The starting nanobody covers a largely greasy patch on 2-amino-thiazoline-4-carboxylic acid hydrolase from Pseudomonadota (the chain modelled may be one domain of it). Most of the patch is helical, with small and oily side chains flanked by tyrosines, acids and two arginines, and a strand and a few loops complete it. Structures and outcomes here are all computed from models and interface scores; nothing is measured.

Target sequence: MVKRLGEDEAQSILDAAIRQAAIAEGANLASQAPNGETSMKSFIDHFELWTRGGALEVEVHQATDERFEFDVTRCRYSETYQEMGLGHIGQLLSCNRDECFCEGYDPKIKLERKQTIMAGDARCTFRYRYETENN

Starting nanobody sequence: EVQLVESGGGLVQAGGSLRLSCAASGSISAGSDMGWYRQAPGKQRVVVASIFGIGIALYSNSVKGRFTISRDNAKNTVYLQMNSLKPEDTAVYYCWLEGFPFLEYWGQGTQVTVSS

Predicted complex (target, then binder):
Amino acid sequence: MVKRLGEDEAQSILDAAIRQAAIAEGANLASQAPNGETSMKSFIDHFELWTRGGALEVEVHQATDERFEFDVTRCRYSETYQEMGLGHIGQLLSCNRDECFCEGYDPKIKLERKQTIMAGDARCTFRYRYETENN
Amino acid sequence: EVQLVESGGGLVQAGGSLRLSCAASGSISAGSDMGWYRQAPGKQRVVVASIFGIGIALYSNSVKGRFTISRDNAKNTVYLQMNSLKPEDTAVYYCWLEGFPFLEYWGQGTQVTVSS
Repeated sequence: MVKRLGEDEAQSILDAAIRQAAIAEGANLASQAPNGETSMKSFIDHFELWTRGGALEVEVHQATDERFEFDVTRCRYSETYQEMGLGHIGQLLSCNRDECFCEGYDPKIKLERKQTIMAGDARCTFRYRYETENN
Repeated sequence: EVQLVESGGGLVQAGGSLRLSCAASGSISAGSDMGWYRQAPGKQRVVVASIFGIGIALYSNSVKGRFTISRDNAKNTVYLQMNSLKPEDTAVYYCWLEGFPFLEYWGQGTQVTVSS
């Protein structure tokens, strides 16, 4: 028996589905890594593919084995969601995928992103760290 | 590498229908989003509809209720059923695919012309 859900419950179900799909996509990309091994370096090597299409304009600040940091200064995905009248849920539909993708690719890679263009900030601030065992 | 080929455009009278198809070839993730954009003469290219890899469809306000996007993952094909067409729908329609995570691919476009 399928129950009808309210709009808030429907958004929660959609968020979970989008997050699960992003984790799976990250894991799929990881499965293509040489020898099945992922690292910050292998993650960064995909970066040129991420920007090739011109959907994002970026400023790279740091790209090492332990940190990958860049800003997105223009995001066409944010522009698209605004054009559809969906800017108010664009974080759920698009931006929330980024940390889930990272989790699926290599769970030691952690994303901190305090600003997003979708939320009205001037830029998206991507700060990836490779988490080593704590000492 | 992904290639997108649109078909199904043409000339139709207002109130009529057309069905666009876009076949994708190459290495395509099942989780890739696909969609349709259009560009009217002298205007910027704008989104018409998109469909997530999980099958959820989104529409611009100007086409809601008239257009339906769908996909056939076995054929790597996305469709746009356009009903109740208006002269303002006249544009070149472009197929779009996100080559996950952020790489985009575009088709060459197919002309749709709606006469009064």

Numbering runs sequentially along each chain, so it differs from the usual antibody schemes. In the starting model, the nanobody's CDR2 lays F52, I54, I56 and L58 over the target's I18, L93, A17, L14, M84 and L86. CDR3 supplies F100, P101, F102 and L103, which sit among the target's E25, L49, W50, L56, D98 and F101. Charge pairs frame this core: binder D33 (CDR1) and E98 (CDR3) with target R97, and binder E104 (CDR3) with target R76.

The first candidate combines three replacements, S29L in CDR1 with F100R and E104Y in CDR3. Predicted binding of the target by this binder deteriorates, and the working design stays as it is. S29 has only a marginal contact with the target's E25, but F100 packs against E25 and F101, and E104 holds R76 and touches A55. The variant's model is too uncertain to read new contacts from. A likely factor is that tyrosine cannot replace the charge E104 offers R76, though the three replacements are not separated.

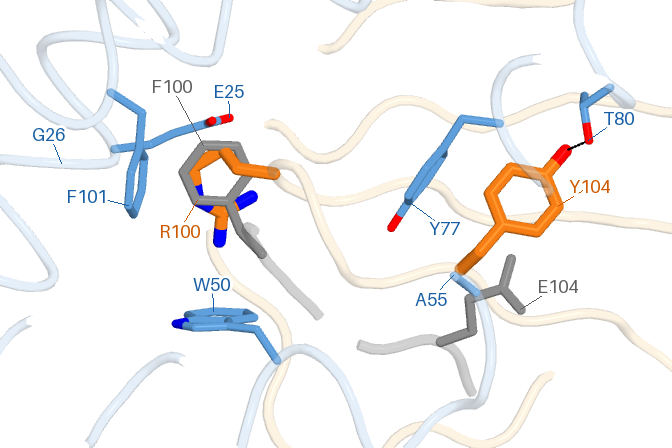
Close-up of F100R and E104Y, with the old side chains in gray, the new ones in orange and the target's E25, G26, W50, A55, Y77, T80 and F101 in blue. The close-ups each come from a single predicted structure, whose polar contacts are dashed; the text goes by what most predictions agree on, which may be fewer bonds.

The next candidate is a single CDR1 replacement, D33E. Checked in silico, it looks like a binder upgrade, and E33 is carried forward. D33 forms a salt bridge with the target's R97; E33 gives that up and hydrogen-bonds to Y81 instead. The acid is kept and merely lengthened, which probably lets it reach a different partner.

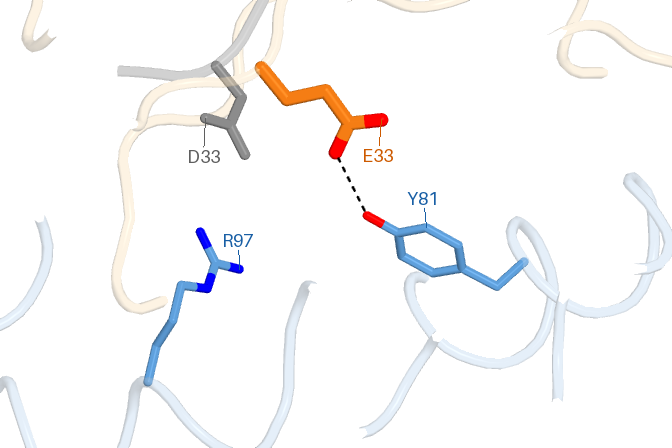
Close-up of D33E with the target's Y81 and R97.

Now E33L and E104F are tried together. Predicted affinity for the variant goes down, so both glutamates stay. In the working design E33 hydrogen-bonds to Y81 and E104 pairs with R76. The new pose is not reliable enough to list contacts, but neither leucine nor phenylalanine can make those polar interactions, which plausibly accounts for the loss.

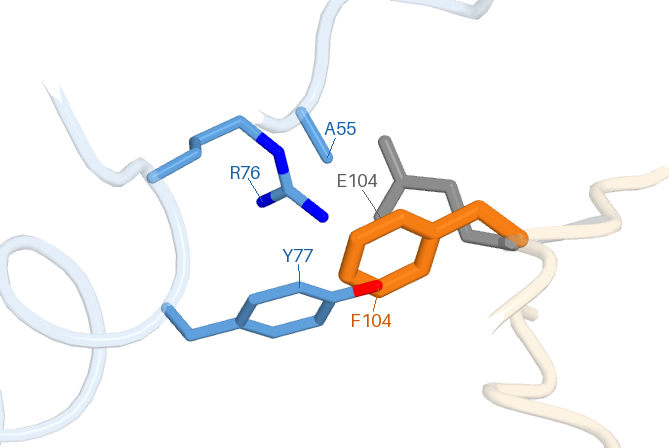
Close-up of E104F, laid onto the earlier design's pose, with the target's A55, R76 and Y77.

Another candidate trims three oily side chains: L58V in CDR2, and F100V and F102I in CDR3. In the model, the target associates with it far less readily than with the working design, which is kept. L58 packs on Y81, M84, L86 and L93; F100 on A22, E25, R97 and F101; F102 on F47, W50, L56 and D98, with a backbone hydrogen bond to Y77. The variant has no dependable pose. Smaller side chains, two of them no longer aromatic, probably fill this surface less well, but the shares cannot be divided.

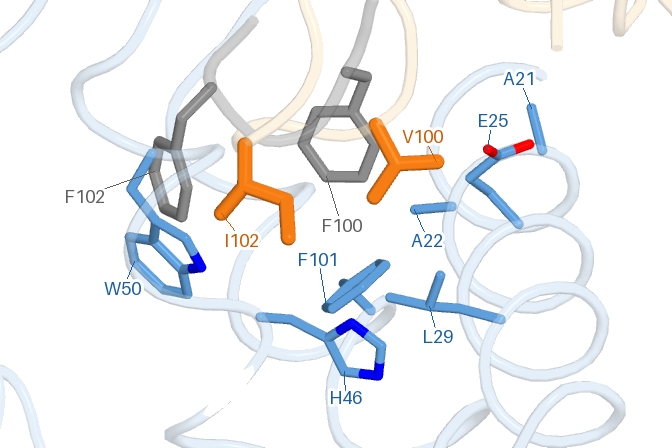
Close-up of F100V and F102I with the target's A21, A22, E25, L29, H46, W50 and F101.

Y59D is tested alone, near the end of CDR2. Predicted binding of the target by this binder remains comparable, and Y59 is retained. Tyrosine and aspartate alike make only a glancing contact with the target's M84. With so little at stake, even a change from aromatic to charged seems to matter little.

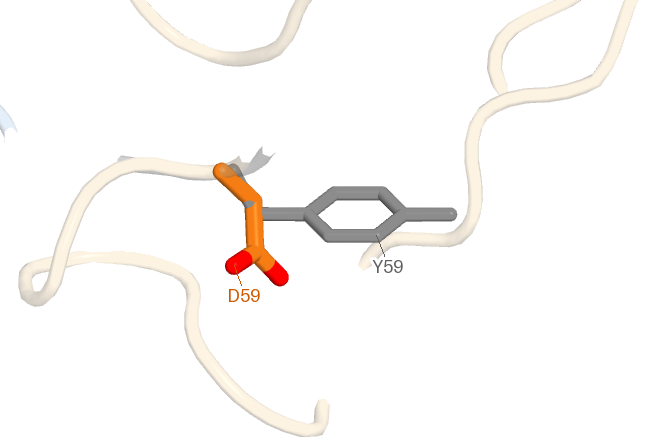
Close-up of Y59D, where no target residue is close enough to be drawn.

E33K, F102V and E104D come as a set. Checked in silico, they look like a binder downgrade, and none is adopted. The working design has E33 bonded to Y81, F102 packed among F47, W50, L56 and D98, and E104 paired with R76. No trustworthy pose emerges for the variant. Valine's smaller, non-aromatic side chain is one plausible weakness; E104D keeps the charge, so charge loss cannot be blamed there.

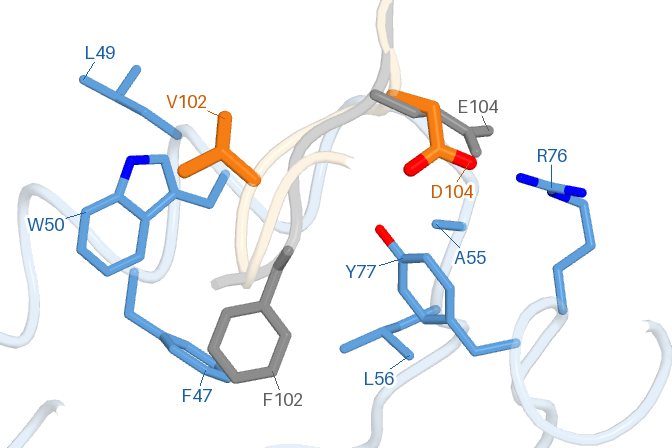
Close-up of F102V and E104D, laid onto the earlier design's pose, with the target's F47, L49, W50, A55, L56, R76 and Y77.

The following candidate joins F52L in CDR2 to F100G and F102I in CDR3. Predicted affinity for the variant goes down by a large margin, leaving the working design unchanged. F52 packs on the target's I18 and L93, while F100 and F102 cover the surface from A22 and E25 to W50 and L56. Again the pose is unclear. All three aromatic rings are gone, and glycine leaves no side chain at 100, so lost packing is the likeliest reason.

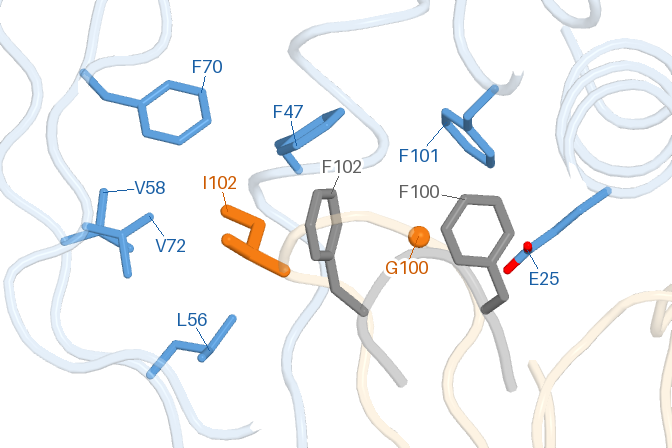
Close-up of F100G and F102I with the target's E25, F47, L56, V58, F70, V72 and F101.

F102Y changes one CDR3 residue and nothing else. In the model, the target associates with this variant far more readily than with the working design, and Y102 is carried forward. F102 packs on F47, W50, L56 and D98; Y102 keeps the last three, adds Y77 and hydrogen-bonds to D98, at the cost of F47 and the backbone hydrogen bond to Y77. Tyrosine probably gains by keeping the ring while offering a polar group to D98. Nearby, F52 also picks up L14.

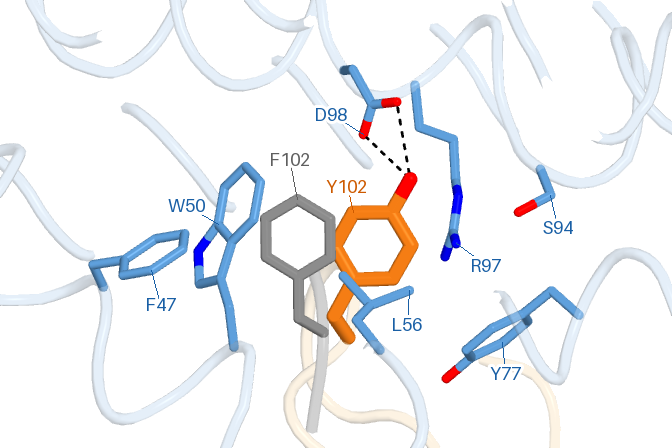
Close-up of F102Y with the target's F47, W50, L56, Y77, S94, R97 and D98.

The same position is then tested with Y102T. Predicted binding of the target by this binder deteriorates sharply, so Y102 remains. T102 hydrogen-bonds to the backbone of W50 and still touches L56 and Y77, but it loses its packing on W50 and everything it had with D98. Threonine also has a hydroxyl, so a polar group alone seems insufficient here without the aromatic ring.

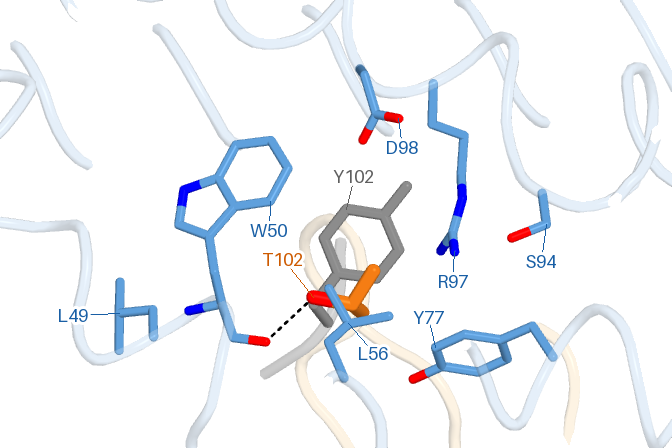
Close-up of Y102T with the target's L49, W50, L56, Y77, S94, R97 and D98.

E98P and G99K alter neighbouring CDR3 residues. Checked in silico, the pair looks like a binder upgrade, and both are carried forward. E98 bonds to Y77 and pairs with R97; P98 keeps only packing on Y77. G99 hardly meets the target, whereas K99 forms a salt bridge with E25 and a backbone hydrogen bond to Y77. The new charge pair may outweigh the one surrendered at R97, but the two replacements are never separated.

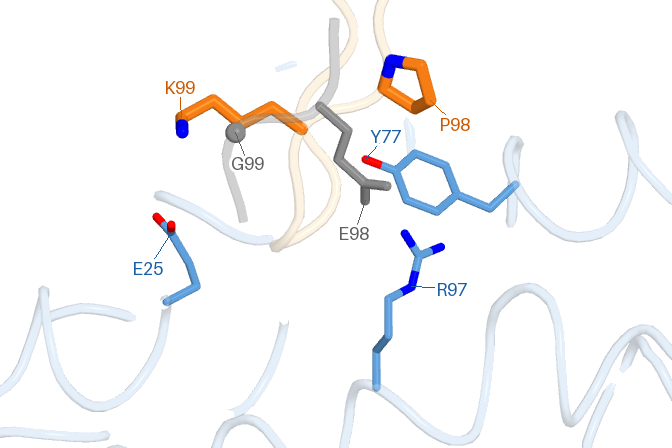
Close-up of E98P and G99K with the target's E25, Y77 and R97.

F100D is a single replacement at the tip of CDR3. Predicted affinity for the variant goes down, and F100 is kept. The phenylalanine packs on R97, D98 and F101; the aspartate leaves all three and sits against E25 instead. An acid beside an acid is a probable liability. The backbone hydrogen bond from K99 to Y77 also disappears.

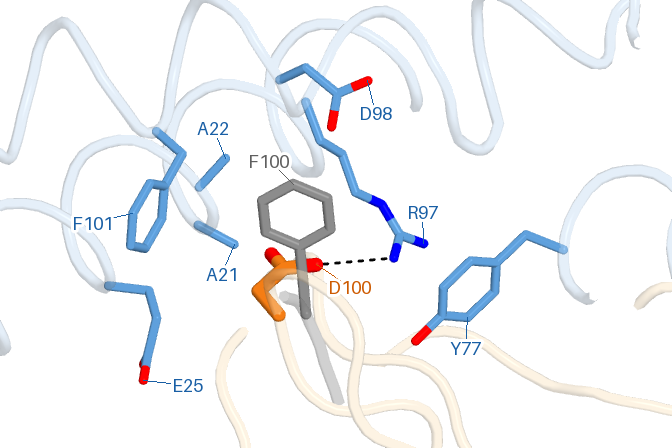
Close-up of F100D with the target's A21, A22, E25, Y77, R97, D98 and F101.

E104N, also alone, swaps an acid for its neutral relative. In the model, the target associates with the variant less readily than with the working design, which keeps E104. The glutamate packs on R76 and Y77 and forms a salt bridge with R76. N104 hydrogen-bonds to Y77 and still packs there, but R76 loses its charged partner, the likely reason for the drop.

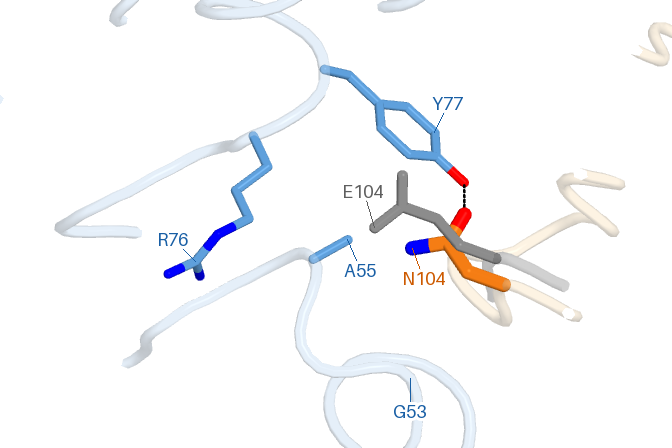
Close-up of E104N with the target's G53, A55, R76 and Y77.

G53D and I54V in CDR2 are combined with F100Y in CDR3. Predicted binding of the target by this binder improves, and all three are carried forward. Position 53 has no steady contact before or after. V54 keeps I13 but drops L14 and A17. Y100 retains F100's packing on R97, D98 and F101, while its side chain hydrogen-bonds to D98 and to the backbone of R97, and its own backbone bonds to Y77. The added polar contacts make F100Y a plausible contributor, though the set is not split.

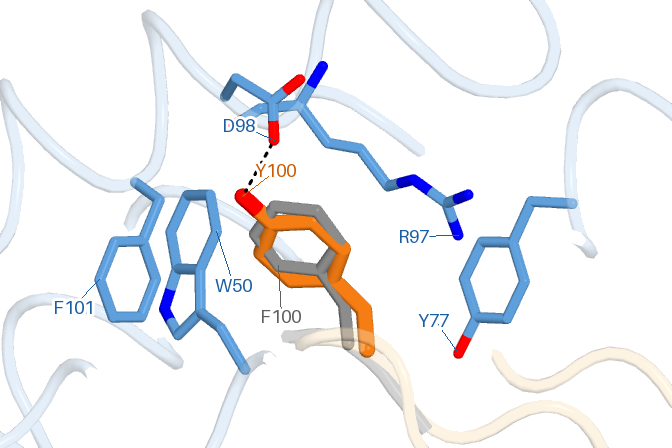
Close-up of F100Y with the target's W50, Y77, R97, D98 and F101.

F52G and L58E both strike CDR2. Checked in silico, they look like a severe binder downgrade, and the working design stands. F52 packs on L14, I18 and L93, and L58 on Y81, M84, L86 and L93. No firm pose is available for the variant. Glycine removes a side chain and glutamate puts a charge on an oily surface, so both may hurt.

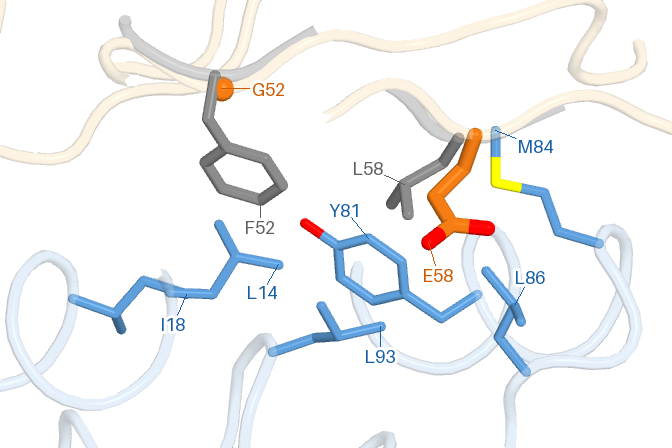
Close-up of F52G and L58E, laid onto the earlier design's pose, with the target's L14, I18, Y81, M84, L86 and L93.

S50D and Y59F in CDR2 accompany Y102F in CDR3. Predicted affinity for the variant goes down, and all three original residues stay. Positions 50 and 59 only graze the target before and after. F102 regains F47 and still packs on W50, but loses L56 and D98, including the hydrogen bond to D98. That missing polar contact is the likeliest cause, even though E33 and K99 gain salt bridges with R97 and E25.

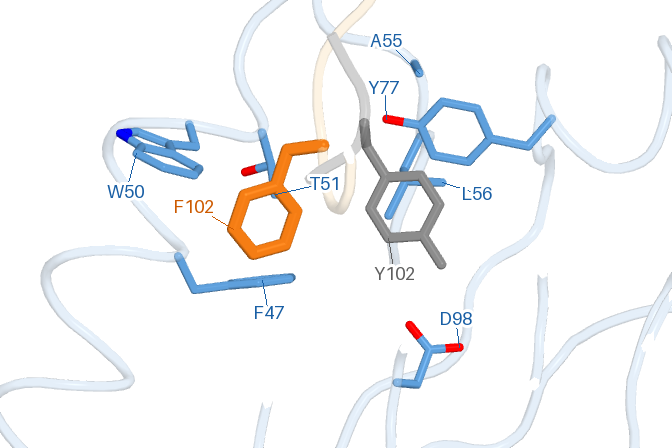
Close-up of Y102F with the target's F47, W50, T51, A55, L56, Y77 and D98.

I56R in CDR2 is paired with Y100D in CDR3. In the model, the target associates with the variant far less readily than with the working design, so neither is adopted. I56 packs on A10, I13 and L14; R56 keeps only L14 and finds a salt bridge with E7. D100 barely reaches R97 and F101, and all of Y100's hydrogen bonds vanish. One new charge pair apparently does not repay those losses, whose shares remain unknown.

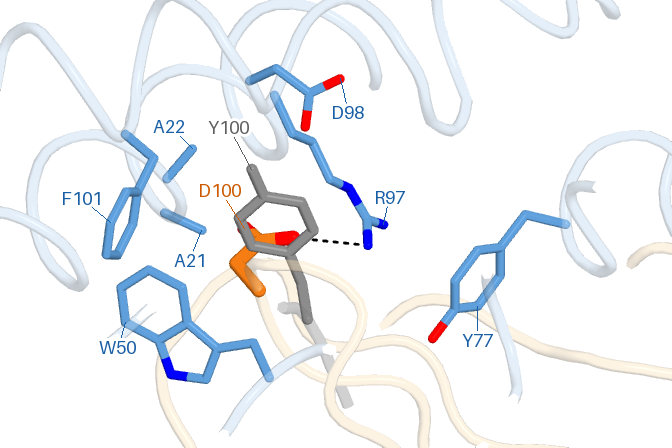
Close-up of Y100D with the target's A21, A22, W50, Y77, R97, D98 and F101.

G31N in CDR1 joins K99H and Y100S in CDR3. Predicted binding of the target by this binder deteriorates sharply, and the working design is retained. N31 gains packing on A21, but H99 loses the backbone hydrogen bond to Y77. S100 bonds to E25 and packs on E25 and F101, giving up R97 and D98. Serine keeps a hydroxyl but has no ring, which probably costs contact area.

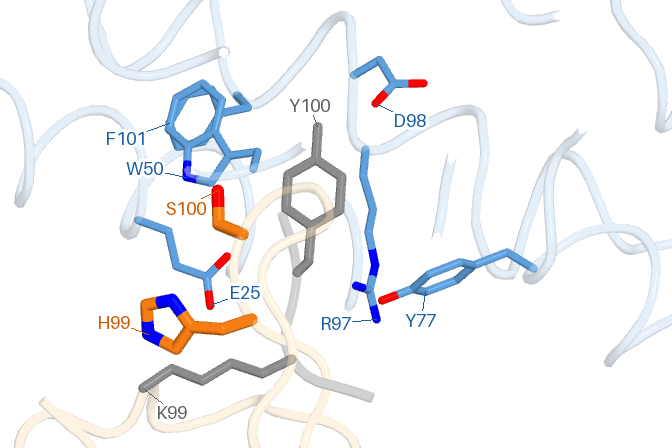
Close-up of K99H and Y100S with the target's E25, W50, Y77, R97, D98 and F101.

The overall best is therefore the design carrying D33E, G53D, I54V, E98P, G99K, F100Y and F102Y, predicted to bind far better than the start.

Final nanobody sequence: EVQLVESGGGLVQAGGSLRLSCAASGSISAGSEMGWYRQAPGKQRVVVASIFDVGIALYSNSVKGRFTISRDNAKNTVYLQMNSLKPEDTAVYYCWLPKYPYLEYWGQGTQVTVSS

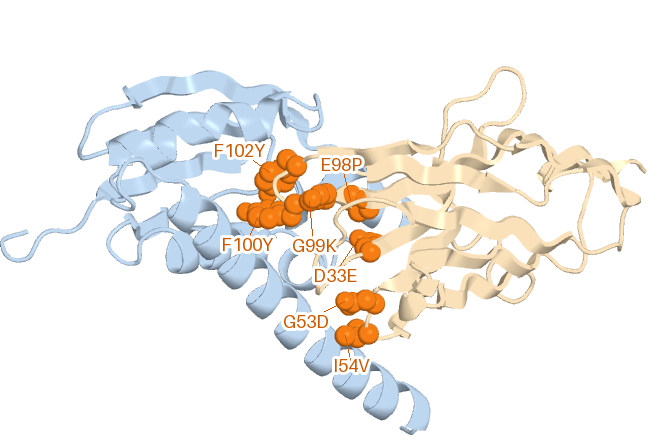
The whole final complex, with the target in pale blue, the binder in pale orange and the side chains that differ from the start as orange spheres.

What this target wants, as far as the predictions go, is an aromatic, partly polar CDR3 beside an oily CDR2. Position 102 gives the clearest lesson: tyrosine is favored, because it packs around W50 and L56 and also bonds to D98. Phenylalanine lacks the bond, threonine lacks the ring, and every replacement tried there other than tyrosine sits in a losing candidate. Position 100 looks similar, with tyrosine favored over phenylalanine in a combined change; aspartate loses on its own, and small side chains lose in company.

Position 104 favors glutamate facing R76. Asparagine alone is worse, while the verdict on aspartate is clouded by its companions. Position 33 favors glutamate, which reaches Y81; leucine and lysine appear only in losing sets. In CDR2, positions 52, 56 and 58 are best kept large and oily against L14, I18, M84 and L93, and glycine or charge there is best avoided, although none of those losses is isolated. Valine is acceptable at 54 within a winning set.

Proline at 98 and lysine at 99 are favored as a pair. The lysine's salt bridge with E25 is absent from the final model, so its backbone bond to Y77 is the steadier feature. Position 59 hardly matters in the one clean test. Above all, the predictions advise against trading ring packing for a lone polar or charged contact: the stronger choices at 100 and 102 provide both.